# Reshaping a minibinder against an XRE family regulator

Our target was a transcriptional regulator of the XRE family from Conexibacter, possibly just one domain of it.

Target sequence: MRVRRARRQPIGPTYITFGRTIRELRVRRGLSQEQLGLHGGLHRNYVASIERGEINPTLRTMLRLQRGLDFPLSEIVLLFDQRRDEGDRP

Starting binder, 88 residues: MSLFERLSPSVRADFRRAARAHRRAKRRGTFLPRIERQDALMFIQHYGSLGGVSRDEIVAEIVKTFPDIDVASLRRLVDEYMPGDDDE

Predicted complex (target, then binder):
Amino acid sequence: MRVRRARRQPIGPTYITFGRTIRELRVRRGLSQEQLGLHGGLHRNYVASIERGEINPTLRTMLRLQRGLDFPLSEIVLLFDQRRDEGDRP
Amino acid sequence: MSLFERLSPSVRADFRRAARAHRRAKRRGTFLPRIERQDALMFIQHYGSLGGVSRDEIVAEIVKTFPDIDVASLRRLVDEYMPGDDDE
Repeated sequence: MRVRRARRQPIGPTYITFGRTIRELRVRRGLSQEQLGLHGGLHRNYVASIERGEINPTLRTMLRLQRGLDFPLSEIVLLFDQRRDEGDRP
Repeated sequence: MSLFERLSPSVRADFRRAARAHRRAKRRGTFLPRIERQDALMFIQHYGSLGGVSRDEIVAEIVKTFPDIDVASLRRLVDEYMPGDDDE
């Protein structure tokens, strides 16, 4: 039996989907990770880590993402919910 | 195991790059008691997301990297940019 210490990786499917949602919205706005970060007060490496699903975003981080993307938080969450449901499509 | 060692390899590389740039500025005689805002955000947000990390631990780790830094200024940046554990 092998026991492995957890490595720095995506937290899980929920956070991967959230990160993909953020990336999708950033790309729609034509923003680089650096530009999103500058507008929201987040470092570009941290934005990249969020997009890879490596970060459990706090409410504060979600509000910074919302400011950086210039989207209402409700619209971010709606798209996130839609992307979570896509695995059920025929 | 230090906070630095808990970071991903790519993040560690960026931290090392920032530390080298700071040492070069110090050797040129440019007195910079403040961390650059972008480097501060990088350190604070990544360290603050590791889990089980206090503000004091983040300040201490950054001071190891930038021993000349104005700690009061650093603490203000930690208060503003910490991903959680703040008055919200």

The site comprised the target's helical residues N45, Y46, S49, R60, T61 and R64, together with loop residues R8, G41, L42, H43, I55 and T58. All the structures and binding outcomes here came from computer prediction, not from experiment. Each variant was built on the best design so far, the reference, and compared with it. Changes always refer to binder residues.

## H46F + D87N

We began in the binder's second helix, where H46 rested against target Y46. Loop residue D87 had no lasting contact. This variant scored above the start and became the reference. F46 lay against target N45, Y46 and S49, while N87 stayed free. The larger, nonpolar ring probably covered this patch better, though the changes were not tested separately.

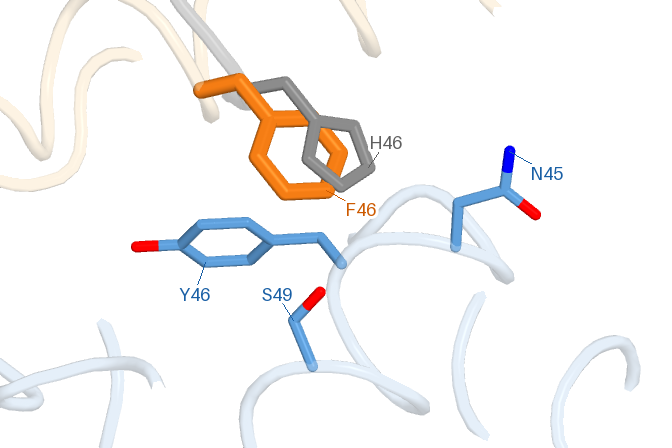
H46F beside target N45, Y46 and S49, with the old side chain gray, the new one orange and target residues blue. These views use one predicted model apiece and draw its polar contacts as dashes; the text follows the consensus of the predictions, so the two can differ.

## Q45V + P83R

Q45, also in helix 2, hydrogen-bonded to the backbone of target G41 and H43 and leaned on L42 and Y46. The backbone of loop residue P83 bonded to target T58. The pair gave a large predicted loss, with no reliable pose. Valine cannot make glutamine's side-chain hydrogen bonds, which may explain it.

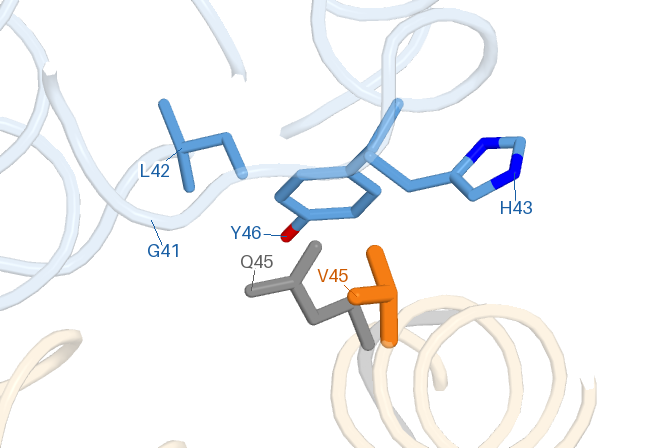
Q45V laid onto the earlier pose, near target G41, L42, H43 and Y46.

## R6F + F46I

Loop residue R6 had no regular partner, while F46 covered target N45, Y46 and S49. The variant scored far below the reference and could not be placed with confidence. Branched isoleucine may be a poor substitute for a flat ring.

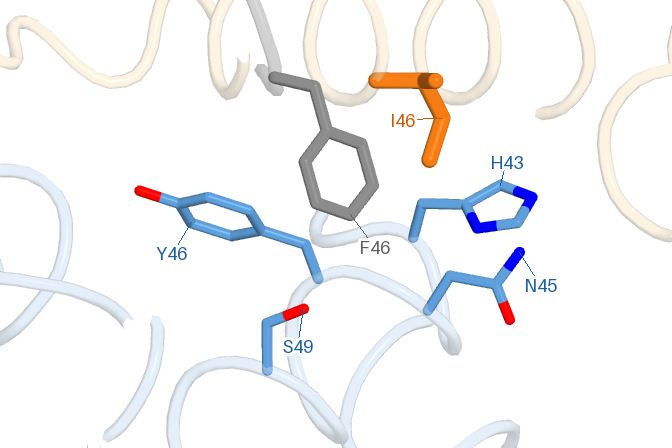
F46I with target H43, N45, Y46 and S49.

## F46Y + E80D

Here F46 received a hydroxyl, and helix 4's E80, which held target R64 by a salt bridge and a backbone hydrogen bond, was shortened. This was predicted to be very damaging. Yet Y46 of the binder kept the packing and added hydrogen bonds to target S49 and the N45 backbone. D80 bonded through its backbone to target R60 and R64, without the salt bridge. These contacts did not clearly explain the loss.

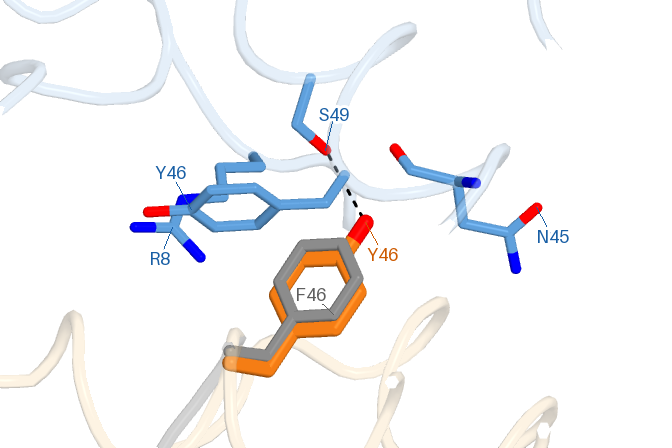
F46Y among target R8, N45, Y46 and S49.

## M42N + Q45D

In helix 2, M42 lay on target H43, and Q45 bonded to the target backbone at G41 and H43. We would expect a much weaker binder from this pair, and its pose was uncertain. Both replacements were shorter, so they may have failed to reach.

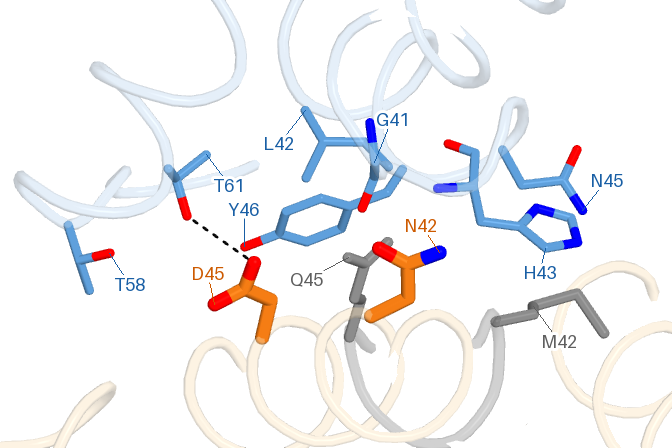
Q45D and M42N near target G41, L42, H43, N45 and Y46.

## F46L + P83E

These changes replaced the ring over target N45, Y46 and S49 and the proline bonded to target T58. The score fell far below the reference, and no dependable pose emerged. Hydrophobicity alone might not suffice at 46, although P83E could have been responsible.

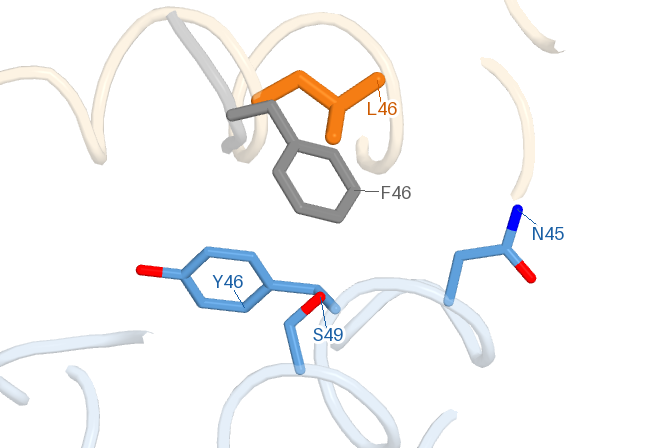
F46L laid onto the earlier pose, by target N45, Y46 and S49.

## L32S + E80Q

Loop residue L32 made no persistent contact, whereas E80 formed the salt bridge with target R64. The result was a predicted gain, and both changes were carried forward. S32 remained off the interface, Q80 kept the backbone bond to R64, and binder M42 now also touched target N45. So the salt bridge appeared dispensable, though the source of the gain was unresolved.

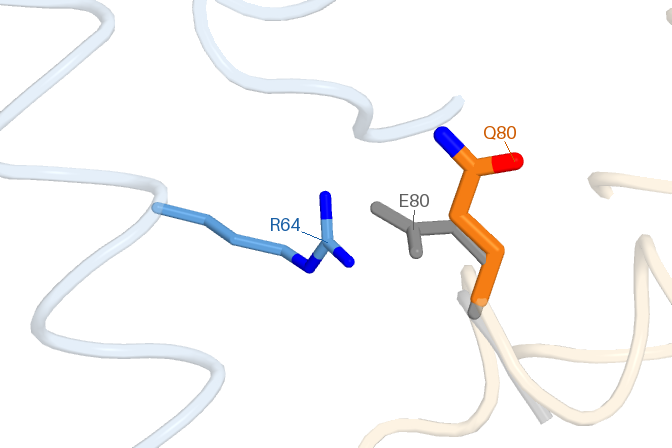
E80Q next to target R64.

## D14Y + Q38Y

D14 in helix 1 hydrogen-bonded to target N45, and Q38 in helix 2 just grazed target H43. The double tyrosine variant was predicted to bind far more weakly, with no trustworthy pose. A bulky ring at 14 may have disrupted a compact polar contact.

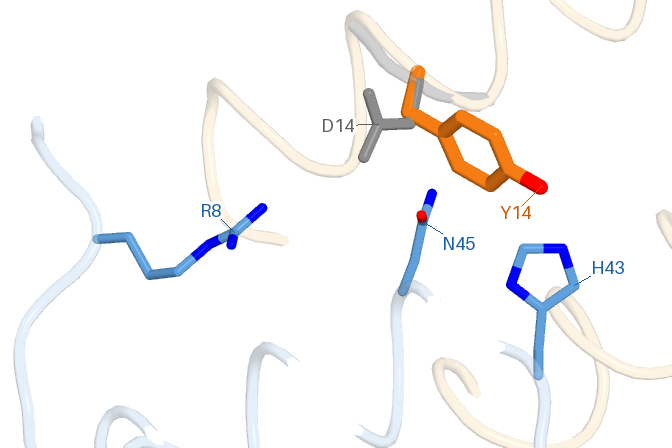
D14Y laid onto the earlier pose, near target R8, H43 and N45.

## Q38N + Y81W

Q38 brushed target H43, while Y81 in helix 4 sat against target G41 and R64. This variant scored far lower. N38 still brushed H43, but W81 left G41 and lay against L42, Y46 and R64. Binder L41 lost target H43, binder M82 lost its backbone bond to target R60, and binder R55 moved away from that like-charged arginine. The larger ring may have shifted the whole fit.

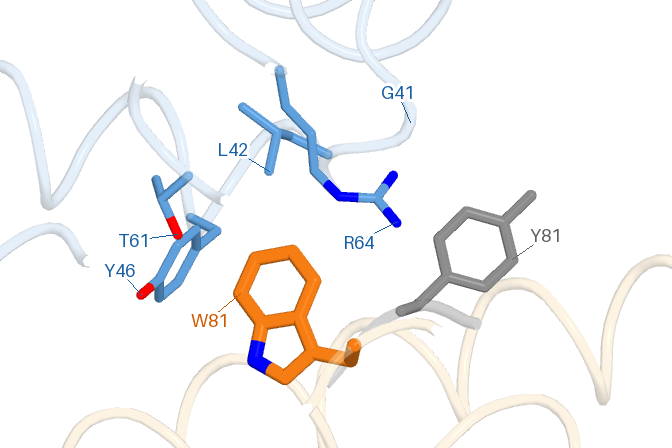
Y81W among target G41, L42, Y46, T61 and R64.

## P9R + D14S

In helix 1, P9 touched target A6 and D14 bonded to target N45. Replacing them brought a steep predicted loss and left the pose in doubt. Serine may not reproduce aspartate's bond, and the new arginine faced an arginine-rich stretch of the target.

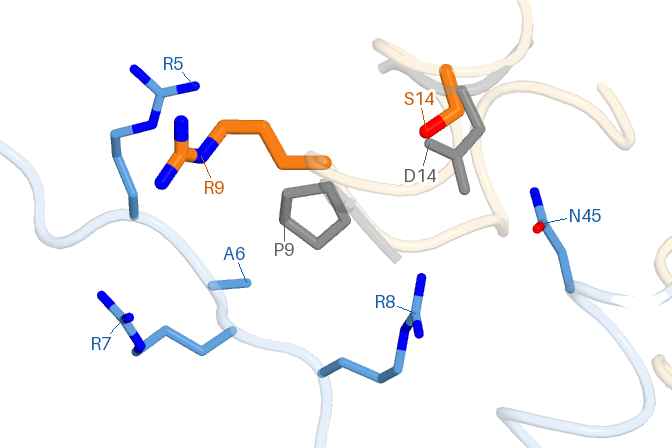
D14S and P9R laid onto the earlier pose, near target R5, A6, R7, R8 and N45.

## Q45F + P83E

Again the residues replaced were Q45, bonded to the backbone of target G41 and H43, and P83, bonded to target T58. The combination was predicted to be severely damaging, without a credible pose. Phenylalanine offered surface for packing, but nothing for those backbone groups to bond to.

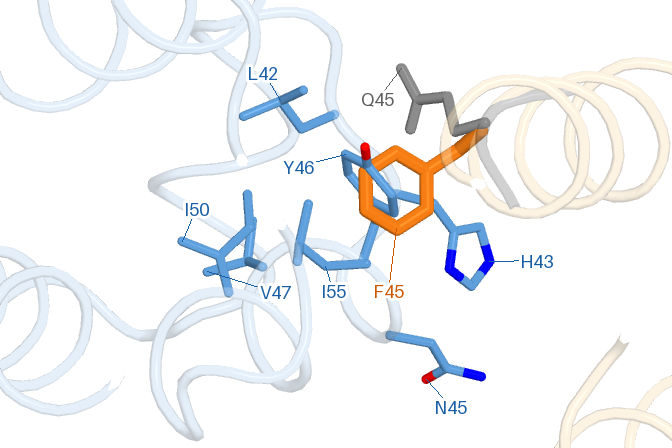
Q45F laid onto the earlier pose, near target L42, H43, N45 and Y46.

## F46N + S49D

The binder's F46 and S49 both met target Y46, one by packing and the other by a hydrogen bond. This variant fell far below the reference, and its placement was unreliable. Losing the ring while adding a charge plausibly spoiled that shared patch.

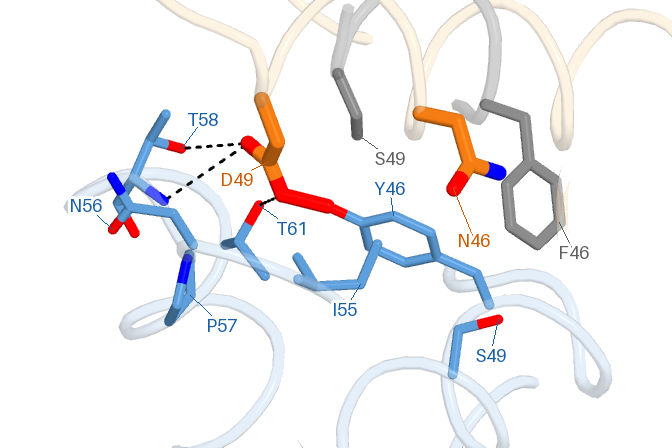
S49D and F46N near target Y46, S49, I55 and T58.

## M42N + Q45H

M42 now lay on target H43 and N45, beside Q45 and its bonds to the target backbone. A much weaker binder was expected, with no clear pose. Histidine can hydrogen-bond, but perhaps not with glutamine's geometry, and M42N again clouded the attribution.

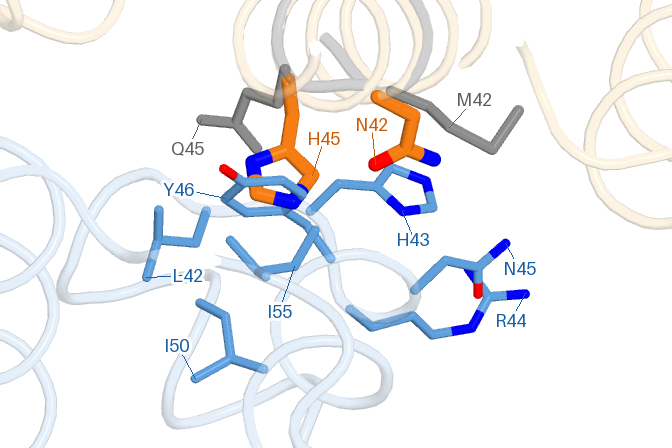
Q45H and M42N laid onto the earlier pose, near target L42, H43, N45 and Y46.

## S10V + Y81V

S10 in helix 1 hydrogen-bonded to target R8, and Y81 rested on target G41 and R64. The predicted loss was large and the pose unsettled. Valine removed a hydroxyl at one position and a broad ring at the other, and either could have mattered.

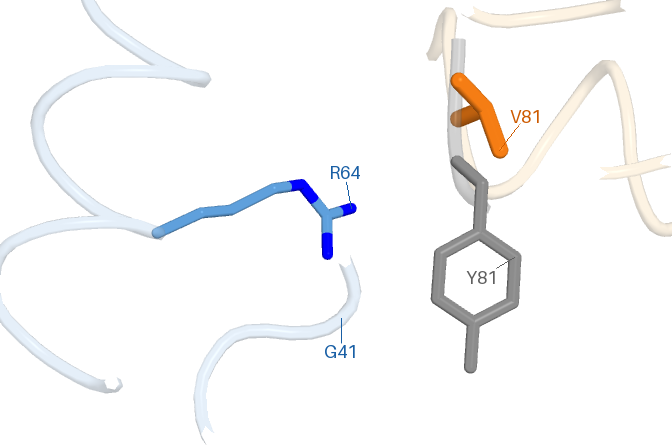
Y81V with target G41 and R64.

## L41V + P83E

L41 in helix 2 pressed on target H43, and P83 bonded to target T58. The variant scored far below the reference. E83 touched target Y46 and hydrogen-bonded to T58 and T61, but V41 only skimmed H43, and binder Y81 came away from target R64. The new bonds apparently did not repay the lost packing.

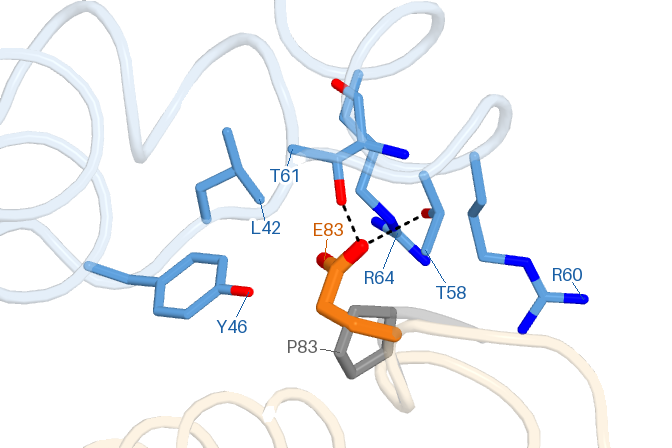
P83E among target Y46, T58, R60, T61 and R64.

## L77M + N87D

Neither L77 in helix 4 nor loop residue N87 had a stable target contact. The pair was predicted to be advantageous and became the reference. M77 and D87 made no lasting contacts either, so the interface offered no explanation. Restoring aspartate at 87 did suggest that the earlier D87N was unnecessary.

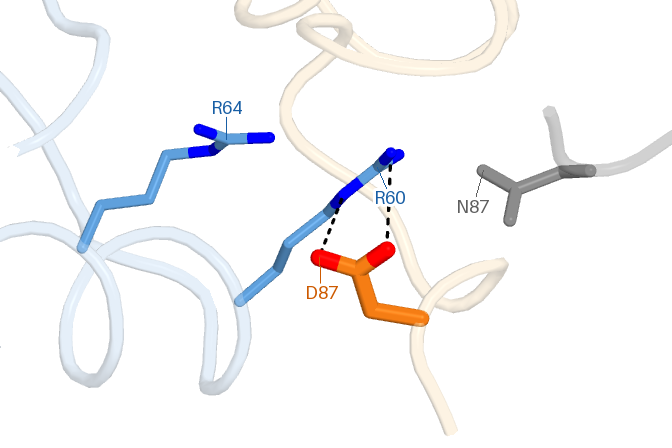
N87D near target R60 and R64, with the old binder laid onto the new pose.

## Q45G + G84P

Q45 still held the target backbone at G41 and H43, while loop residue G84 lightly touched target T58 and R60. These changes gave a heavy predicted loss and no convincing pose. Glycine removed the bonding side chain altogether, and proline may have constrained the loop.

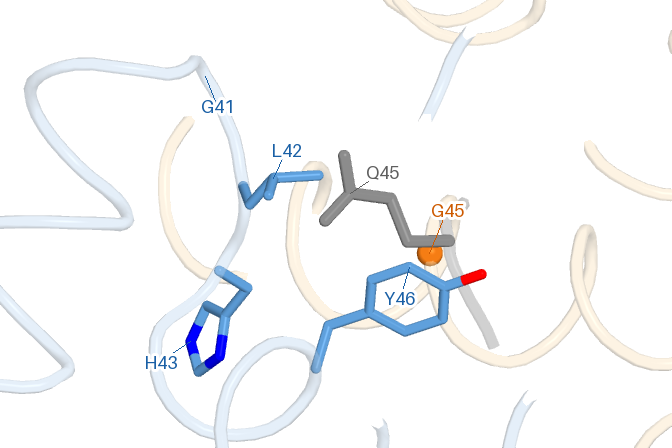
Q45G laid onto the earlier pose, near target G41, L42, H43 and Y46.

## L50A + Q80N

L50 in helix 2 had no consistent target contact, and the backbone of Q80 bonded to target R60 and R64. The variant scored far lower, with an uncertain pose. As with E80D, a shorter side chain at 80 accompanied a loss, although L50A might have loosened the binder's own fold.

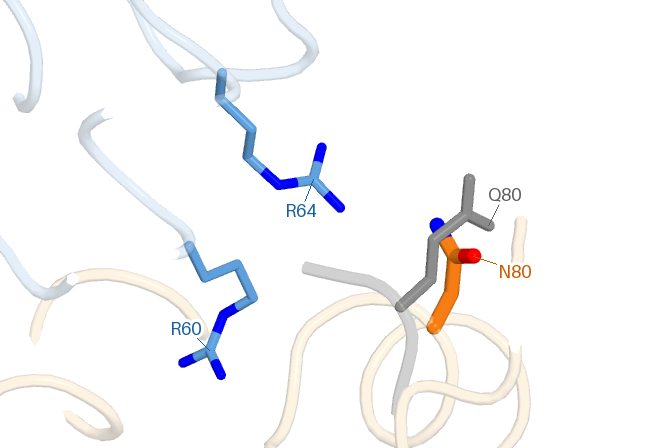
Q80N beside target R60 and R64.

## M42L + Y81I

M42 lay against target H43 and N45, and Y81 against target G41 and R64. This variant was expected to bind much more weakly and had no reliable pose. Both replacements were hydrophobic, so shape and reach probably mattered.

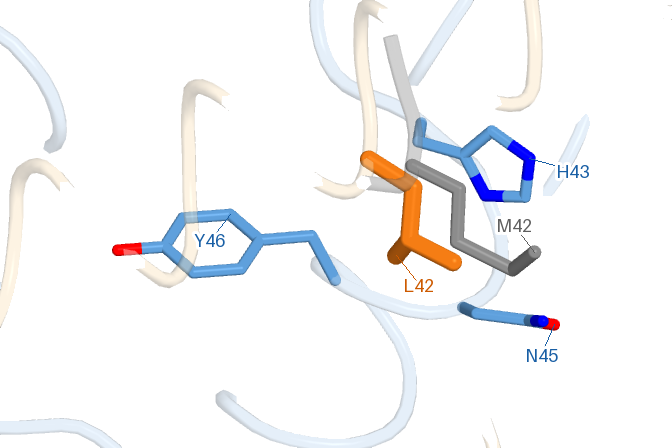
M42L near target H43, N45 and Y46.

## What the predictions favor

The best design was the L77M + N87D variant, which differed from the start by L32S + H46F + L77M + E80Q. It scored far above the start, with a confidently modelled interface.

Final sequence: MSLFERLSPSVRADFRRAARAHRRAKRRGTFSPRIERQDALMFIQFYGSLGGVSRDEIVAEIVKTFPDIDVASLRRMVDQYMPGDDDE

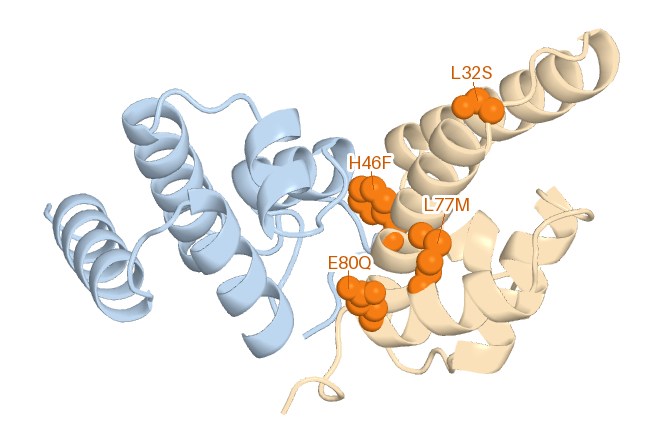
The final complex, with the target pale blue, the binder pale orange and side chains that differ from the start as orange spheres.

Because changes came in pairs, preferences at single positions remain inferences. The predictions favored a binder whose second helix carried Q45 to bond with the target backbone at G41 and H43, and F46 to cover target N45, Y46 and S49. Around these, long nonpolar L41 and M42 lay on target H43, while binder D14 and S49 bonded to target N45 and Y46, respectively. At the other patch, Y81 rested on target G41 and R64, and the backbones of binder D79, Q80 and M82 engaged target R60. Position 80 did well with glutamine and needed no negative charge.

The predictions argued against replacing binder Q45, D14, M42 or P83, shortening the side chain at 41 or 80, using an aliphatic or more polar residue in place of F46, or exchanging Y81 for a larger or smaller residue. Extra hydrogen bonds alone did not bring a predicted gain.